# Substitutions at an antibody interface with a CdiI immunity protein

The target is a CdiI immunity protein domain-containing protein from unclassified Candidatus Cloacimonadota.

Target sequence: MAVSEYDVKCYGFLLNYLEENDPADEIEVISRLSYEKEWDSIPLELKQKILEIDKIILDKYAPNFNYPLWKRFIQILKSHQ

Starting antibody Fv, with heavy (HC) and light (LC) chains each numbered sequentially: VH: QVQLQESGPGLVAPSQSLSITCTVSGFSLTHNKDNWVRQPPGKGLEWLGMIFKKGTTEYNSALKSRLSISKDNSKSQVFLKMNSLHTDDTARYYCARAVNAFLDYWGQGTTLTVSS VL: DIVLTQSPASLSASVGETVTITCRASGNFRFAVAWYQQKQGKSPQLLVYYPDSLADGVPSRFSGSGSGTQYSLKINSLQPDDFGSYYCQHIVLPPLTFGGGTKLEIK

The predicted pose of the binder on its target:
């Protein structure tokens, strides 16, 4: 299944949940991790939007949570920087 | 035990405003999100909006200009206000708790009739 | 806004049958649907979330599946208590819209 504009909009909205200090919305973390299977085939425009959201998370929210899925998520995000 | 209970005016005239209170128990509004959903008679569910733990709100885009959701954490109450009522706003109004993103506990709902 | 189209709008079935209800999304998104049951005169109740996880107390004859634009709720071996209305909901990007519902009737 190809990464869609709607997927990336949902991922962007994760920032709103994180600003509310709500770490339990795992579905968007799992969704972002699933992009890795098809990363090379993602259109450049979408890839740029994904990387912008990744950077905001790394810069602002990465230290706010500590659970295992979050740690793996942060590692993957860092691997693209 | 998690409970939500809505209370509202029952009958309101067109062009007036609605105020419904959701009183919650068994959980804290500082650790959970709350949603409002309505159901017109014989019809489906319509999401109205939500309030996050820290008080940020999101609204149904078609109704956004008329809706306001607020809460008082110390009283365990969430408030729905809607202005400029029309007969089409006749419905059963529910509040529901969101854990993660899904609505796991619902109130029994309160009926609003908008009629002259 | 995401539009969810449920089908069928209504369905008649007998006790013991297996039925499938579908929810099609106007956008391609991952794992972002929940299912609710509403019995006549009652409030909705959560059945399924993250398309295939059952809420507490929900019998294993209920199962959810799907991803992307297509989601399904399957009810094996219908019981009398299963008749009512079923709704899917998009649960990530506000507005958190519901599908139009599926009314499941006996017979």
């Amino acid at each position: 299944m190809a990464v869609s504009e709607y997927d990336v909009k949902c991922y962007g909205f994760l920032l709103n949940y994180l600003e509310e200090n709500d770490p339990a919305d795992e579905i968007e973390v799992i969704s972002r991790l699933s992009y890795e299977k098809e990363w090379d085939s993602i259109p450049l425009e979408l890839k740029q939007k994904i990387l912008e959201i990744d950077k905001i998370i790394l810069d602002k929210y990465a230290p706010n949570f500590n659970y295992p899925l979050w740690k793996r998520f942060i590692q993957i995000l860092k691997s693209h920087q | 035990q998690v409970q939500l209970q809505e209370s509202g005016p029952g009958l309101v005239a067109p062009s007036q405003s609605l105020s419904i209170t959701c009183t919650v128990s068994g959980f804290s509004l500082t650790h959970n999100k709350d949603n409002w959903v309505r159901q017109p008679p014989g019809k489906g569910l319509e999401w109205l909006g939500m309030i996050f733990k820290k008080g940020t709100t999101e609204y149904n885009s078609a109704l956004k200009s008329r809706l306001s959701i607020s809460k008082d954490n110390s009283k365990s109450q969430v408030f729905l206000k809607m202005n400029s009522l029309h007969t089409d706003d006749t419905a059963r109004y529910y509040c529901a708790r969101a854990v993660n993103a899904f609505l796991d506990y619902w109130g029994q709902g309160t009926t609003l009739t908008v009629s002259s | 806004d995401i539009v969810l189209t449920q089908s069928p709008a209504s369905l008649s079935a007998s006790v013991g049958e297996t039925v499938t209800i579908t929810c099609r999304a106007s956008g391609n998104f991952r794992f972002a649907v929940a299912w609710y049951q509403q019995k006549q005169g009652k409030s909705p109740q959560l059945l399924v979330y993250y398309p295939d996880s059952l809420a507490d107390g929900v019998p294993s004859r209920f199962s959810g599946s799907g991803s992307g634009t297509q989601y399904s709720l399957k009810i094996n071996s219908l019981q009398p208590d299963d008749f009512g209305s079923y709704y899917c909901q998009h649960i990530v990007l506000p507005p958190l819209t519901f599908g139009g519902g599926t009314k499941l009737e006996i017979k």

Every structure and outcome here is a prediction, and none rests on measured binding.

## The heavy-chain loops and the target's acidic patch

Trial 1, HC K53Q + HC G55S + HC A101R, is predicted to bind far better than the start. HC A101 has no stable contact, whereas HC R101 forms salt bridges with target D22 and E28, lies against Y17 and D25, and hydrogen-bonds to D25 through its backbone. HC Q53 trades a salt bridge with target D22 for a hydrogen bond, and HC S55, like the glycine, only grazes target E20.

A long, positive side chain reaching into an acidic patch is the likeliest source of the gain, though it is not tested alone. All three substitutions enter the baseline, the best design so far, on which the next trial is built and against which it is judged.

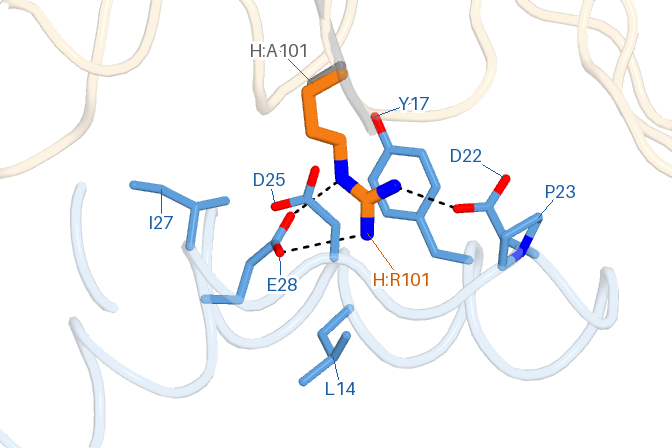
HC A101R among target Y17, D22, D25 and E28, with the old side chain gray, the new one orange and target residues blue. Only one of the repeated predictions is pictured each time, with dashes for its possible hydrogen bonds; a bond that most other predictions lack is treated as absent in the text.

## CDR-L1 and the loops around target Y17

In trial 2, LC A32Y + LC V92L ranks far lower than the baseline. The tyrosine reaches target I27 and E28, where alanine only brushes I27. However, LC L92 keeps just the contact with target C10, giving up valine's packing on I27 and E28 and its backbone hydrogen bond to Y17. HC R101 also loses its salt bridge to target D22, suggesting that the added bulk disturbs the fit.

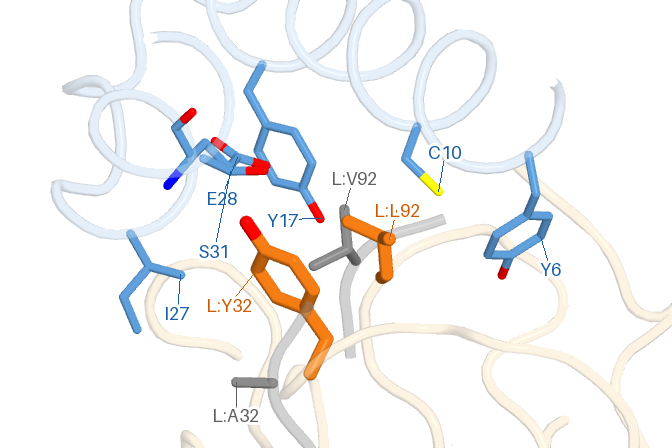
LC V92L and LC A32Y with target C10, Y17, I27 and E28.

Trial 3, HC F52Y + LC F29L + LC R30S, gives a far poorer predicted binder. In the baseline, HC F52 rests on target F13, Y17 and E20, LC F29 rests on target Y6, and LC R30 pairs with target D7 and E38. Serine cannot supply those salt bridges, but the variant cannot be placed reliably on the target, so the cause stays uncertain.

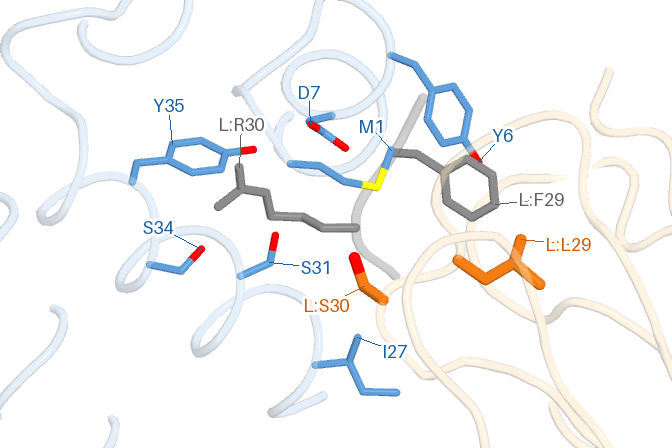
LC R30S and LC F29L with target M1, Y6, D7, S34 and Y35.

Trial 4 makes HC F52W + LC R30Y, which is predicted to weaken binding. Tryptophan extends phenylalanine's contacts to target N16 and D22, while HC K33 loses its packing on target Y17 and D22. LC Y30 hydrogen-bonds to target D7 and lies against C10, I27 and S31, but arginine's salt bridges are gone. New aromatic packing may not make up for the contacts it displaces.

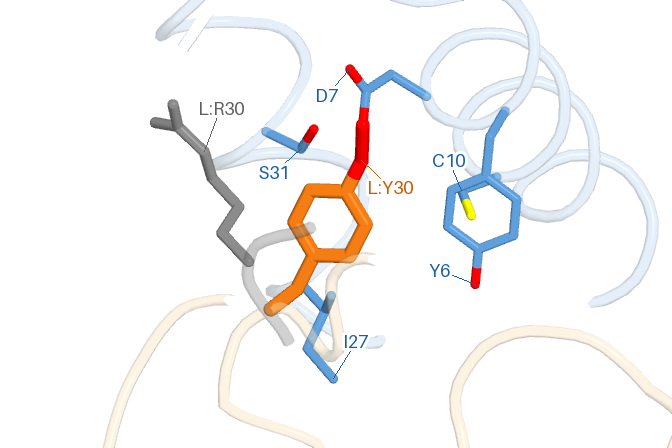
LC R30Y near target D7, C10, I27 and S31, with the old binder superimposed on the new pose.

## The target loop from N21 to D25 and its flanks

HC Q53K + LC N28T + LC H90Y, trial 5, ranks lower. The restored HC K53 regains its salt bridge to target D22 while HC R101 loses its own, so the two may compete for that carboxylate. LC T28 touches target M1 in place of a backbone hydrogen bond to S4, and LC Y90 preserves histidine's hydrogen bond to target Y6. A salt bridge gained is not necessarily a net gain.

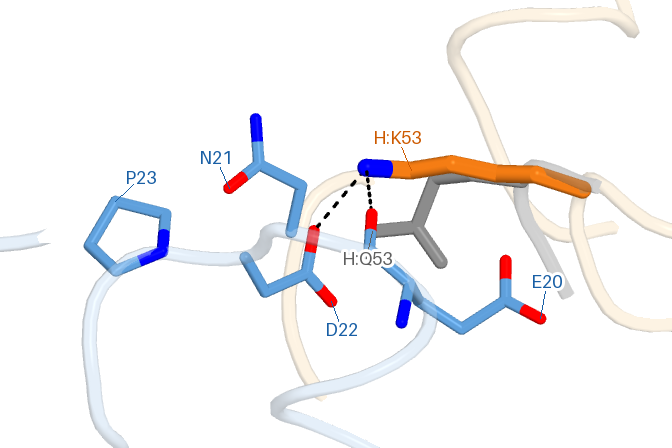
HC Q53K beside target E20, N21, D22 and P23.

Trial 6, HC S55K + HC R101L, is predicted to bind far worse. HC S55 has little contact to lose, but leucine removes the charge that ties HC R101 to target D22 and E28. That is the natural suspect, although no dependable model of the new complex emerges to support it.

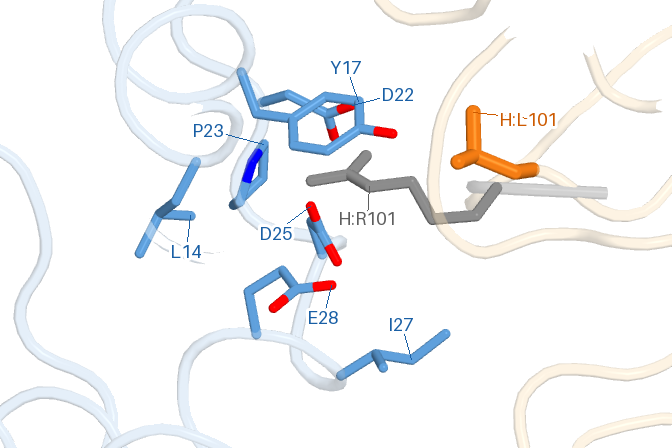
HC R101L with target Y17, D22, D25 and E28.

With HC F52W + HC N100R + LC F31L, trial 7 yields a poorer predicted binder. Each new residue adds something: HC W52 reaches target N16, HC R100 hydrogen-bonds to the backbone of target A24 and leans on D25, and LC L31 meets target I27. Yet HC K33 again loses its packing on target Y17 and D22. Since trial 4 shares both this loss and the tryptophan, the larger ring may be crowding its neighbour.

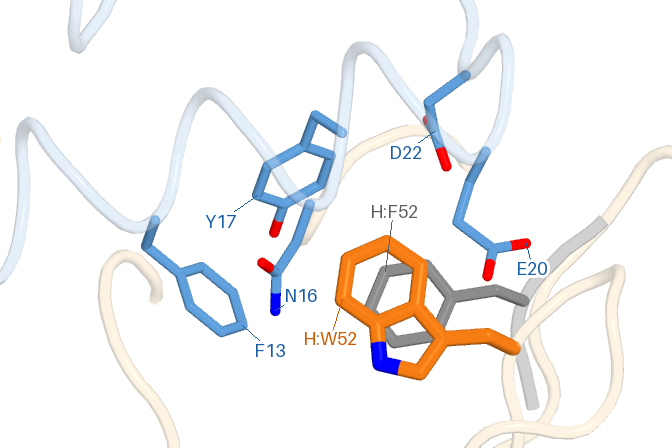
HC F52W against target F13, N16, Y17 and E20.

Trial 8 introduces LC Y50R + LC I91L and ranks far lower. Arginine finds a salt bridge with target E26, at the expense of tyrosine's hydrogen bond to D25 and packing on I27. LC L91 loses isoleucine's faint contact with target Y17. Elsewhere, HC F52 leaves target F13 and HC R101 no longer pairs with target D22. Even on an acidic surface, positive charge seems useful only in particular places.

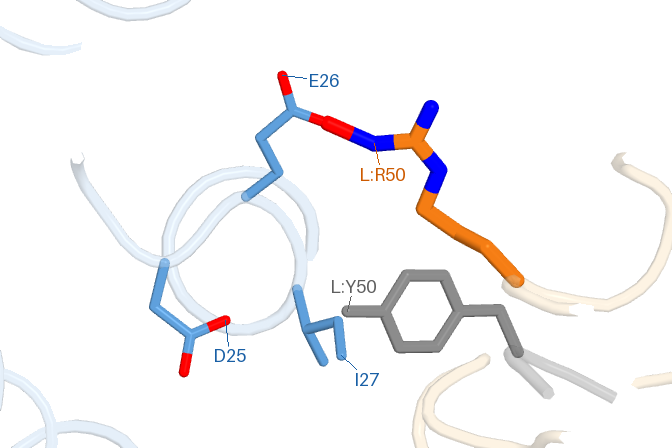
LC Y50R beside target D25, E26 and I27.

## The light chain around target Y6 and C10

In trial 9, HC N100D + LC F29H is predicted to weaken binding. Direct contacts change little: HC D100 still skims target D25, and LC H29 still lies on target Y6. HC K33 and HC Q53 both lose packing on target D22. Repulsion between the aspartate and the acidic loop is plausible, as is poorer packing by the more polar histidine.

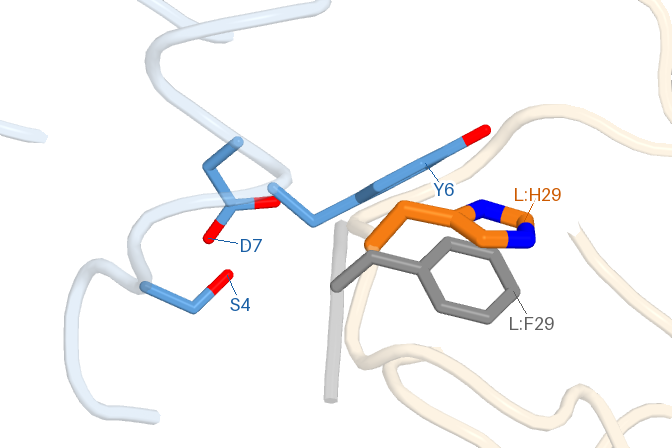
LC F29H with target S4, Y6 and D7.

In trial 10, HC H31Y + LC F31I is predicted to strengthen binding. Neither position holds a stable target contact before or after. LC A32 settles against target I27 and LC T69 against target M1, while LC N28 and LC R30 lose backbone hydrogen bonds to target S4 and D7, respectively. These mixed shifts do not explain the gain. Both substitutions join those from trial 1 in the baseline.

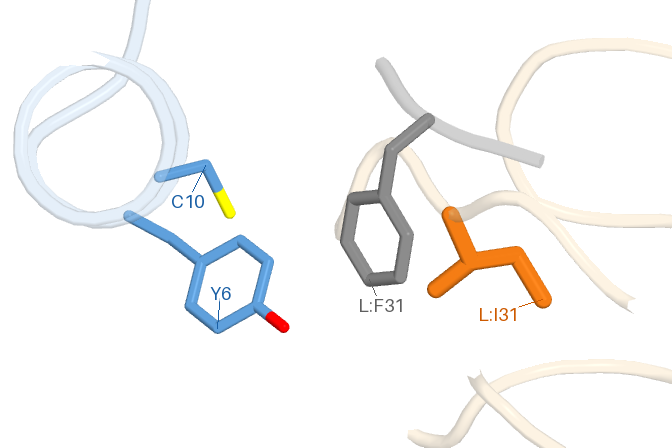
LC F31I shown with target Y6 and C10.

Trial 11, HC K33R + LC V92P, ranks about level with the new baseline and is not kept. HC R33 preserves the salt bridge to target D22 and moves its packing to Y17. LC P92 gives up target C10 and I27 but retains E28 and the backbone hydrogen bond to Y17, unlike the leucine of trial 2. Preserving the charge and that bond may be why the pair is tolerated, even though LC R30 loses its salt bridge to target D7.

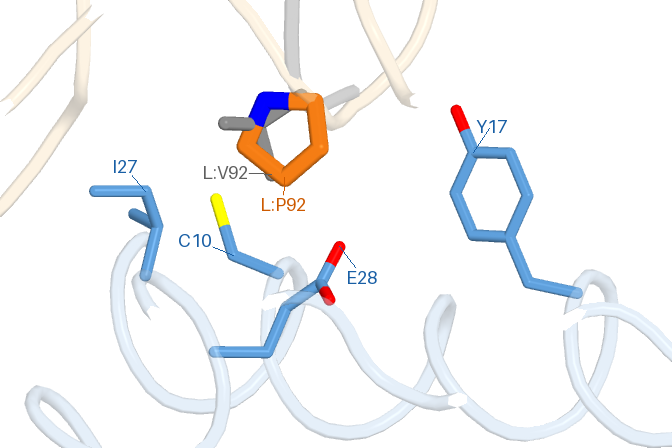
LC V92P among target C10, Y17, I27 and E28.

## CDR-H2 and the surroundings of target I27

Trial 12 combines HC E58Q + LC H90R + LC I91F and is predicted to bind worse. HC Q58 stays on target F13, and LC R90 keeps the hydrogen bond to target Y6. The clearer change is at target I27: LC F91 only grazes it where isoleucine packs against it, and LC V92 loses it too. A larger hydrophobic side chain need not fit more snugly.

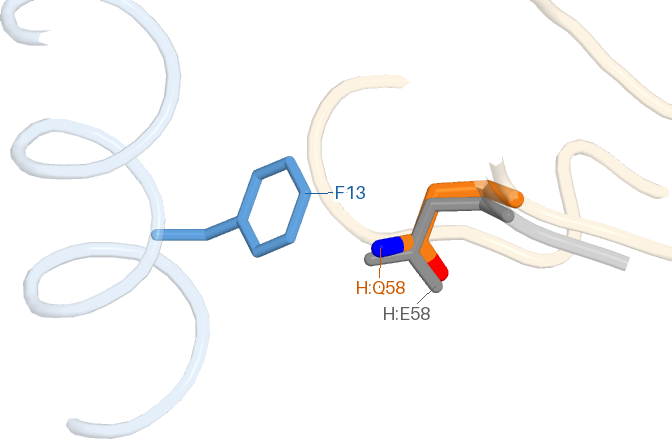
HC E58Q next to target F13.

HC T56L + LC A32L + LC L96F makes trial 13 a poorer predicted binder. Lacking threonine's hydroxyl, HC L56 replaces a hydrogen bond to target E20 with packing on N16 and E20. LC L32 loses alanine's contact with target I27, and LC F96 gains only a glancing touch on target Y17. The salt bridge from HC R101 to target D22 also disappears, so lost polar contacts may outweigh the new packing.

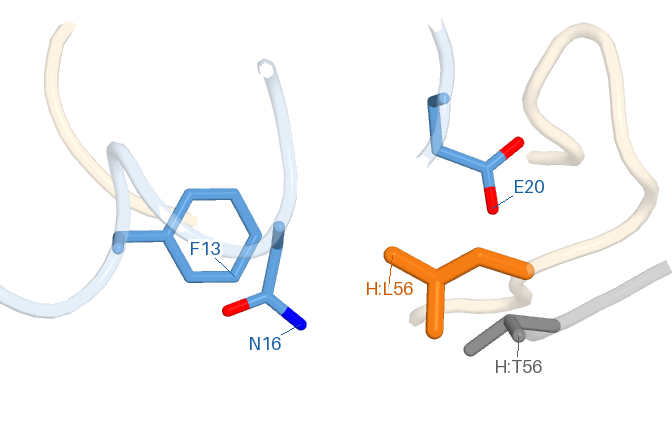
HC T56L with target F13, N16 and E20.

Trial 14 applies just HC T56L + LC A32L and also ranks lower than the baseline, so the drop does not require LC L96F. HC L56 again forfeits the hydrogen bond to target E20. LC L32 touches target I27 this time, but LC V92 loses its hold on target I27 and Y17, and HC R101 its bridge to target D22. Either leucine could be responsible.

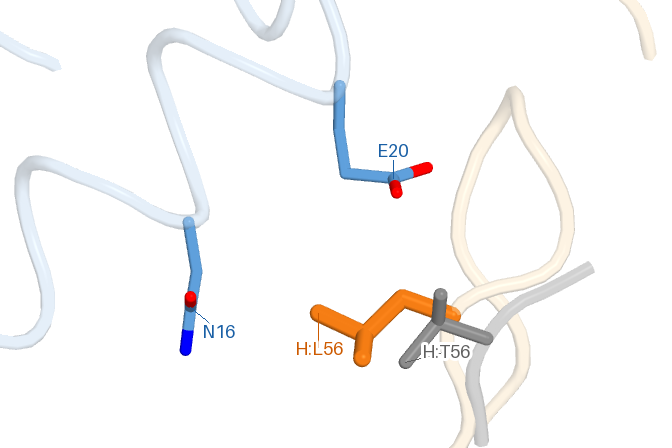
HC T56L beside target N16 and E20.

## Where CDR-H3 meets the light chain

Trial 15, HC T56H + HC R101W + LC Y50K, is predicted to weaken binding greatly. HC H56 touches target E20 without threonine's hydrogen bond, and LC K50 stays against target I27. HC W101 looks well connected, packing on target F13, Y17, D25 and E28 and hydrogen-bonding to all but F13. Being neutral, however, it forms no salt bridges, which suggests that this patch needs charge more than bulk.

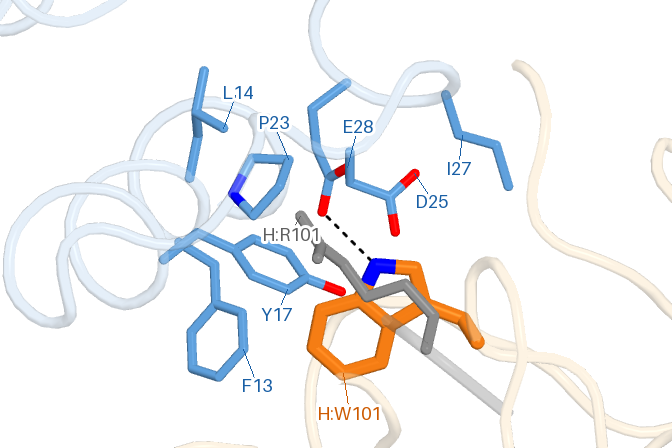
HC R101W among target F13, Y17, D25 and E28.

In trial 16, HC R101Q + LC F29W + LC I91V ranks far lower. Of arginine's contacts, glutamine retains only target Y17. LC W29 remains on target Y6, while the shorter LC V91 scarcely reaches target I27. Leucine, tryptophan and glutamine at HC 101 all accompany large drops, which points to the missing charge, although each comes with other substitutions.

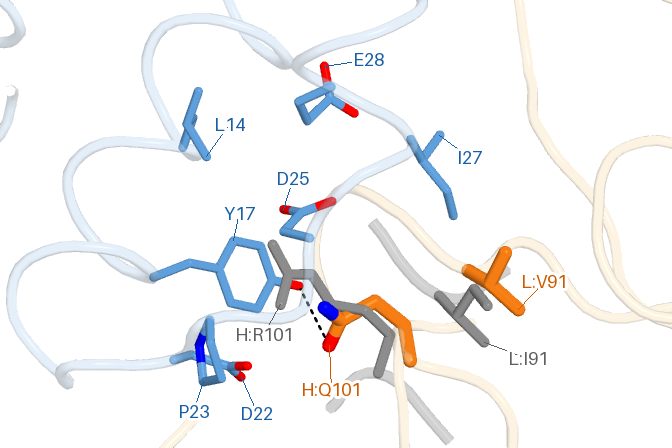
HC R101Q and LC I91V with target Y17, D22, I27 and E28.

Trial 17, HC D104V + LC A32L, is predicted to bind worse. Neither residue at HC 104 contacts the target steadily, and LC L32, like alanine, lies on target I27. HC Y31 gains packing along target N21 to P23, but HC Q53 and HC T56 lose hydrogen bonds to target D22 and E20, respectively. The bridge from HC R101 to target D22 breaks, as in every trial that enlarges LC A32, so bulk there may shift the neighbouring loops.

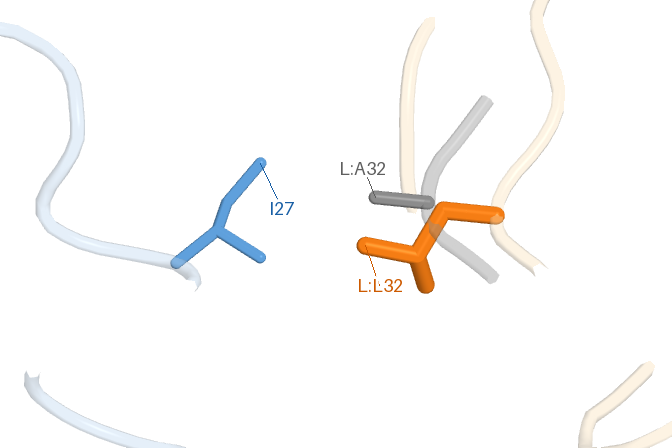
LC A32L next to target I27.

## The whole interface

The best design is the one from trial 10, carrying HC H31Y + HC K53Q + HC G55S + HC A101R + LC F31I. It ranks far higher than the start, and its interface is predicted with moderate confidence.

Final sequence: VH: QVQLQESGPGLVAPSQSLSITCTVSGFSLTYNKDNWVRQPPGKGLEWLGMIFQKSTTEYNSALKSRLSISKDNSKSQVFLKMNSLHTDDTARYYCARAVNRFLDYWGQGTTLTVSS VL: DIVLTQSPASLSASVGETVTITCRASGNFRIAVAWYQQKQGKSPQLLVYYPDSLADGVPSRFSGSGSGTQYSLKINSLQPDDFGSYYCQHIVLPPLTFGGGTKLEIK

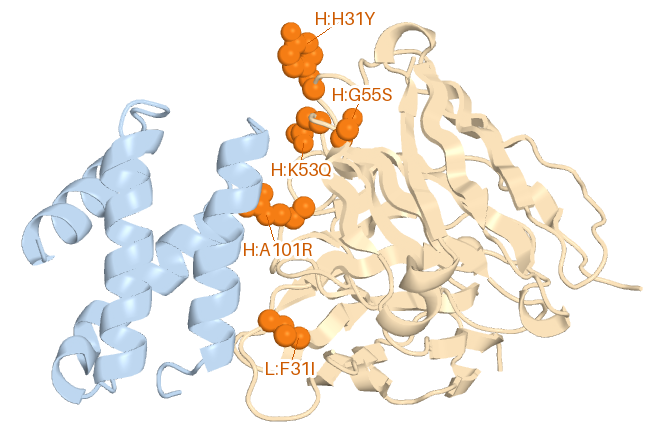
The final complex, with the target pale blue, the binder pale orange and side chains that differ from the start as orange spheres.

Because every trial changes several residues, the preferences at single positions are inferences. Most clearly, the predictions favor arginine at HC 101, bridging target D22 and E28. Around it they favor a positive residue at HC 33, a neutral hydrogen-bonding glutamine at HC 53, and threonine's hydroxyl at HC 56 facing target E20. HC K54 and LC R30 meet further acidic residues, target E19 and D7, though the former is never varied and the latter's salt bridge can be lost without an evident net cost.

For the target's exposed nonpolar side chains, the predictions favor a close fit: HC F52 on target F13 and Y17, LC F29 on target Y6, and LC A32, LC Y50 and LC I91 around target I27. At LC 92, valine or possibly proline preserves the backbone hydrogen bond to target Y17.

They disfavor a neutral residue at HC 101, larger side chains at LC 32 or HC 52, positive charge at LC 50, and replacement of LC R30. Above all, they favor keeping HC R101 paired with the acidic patch over adding new contacts nearby.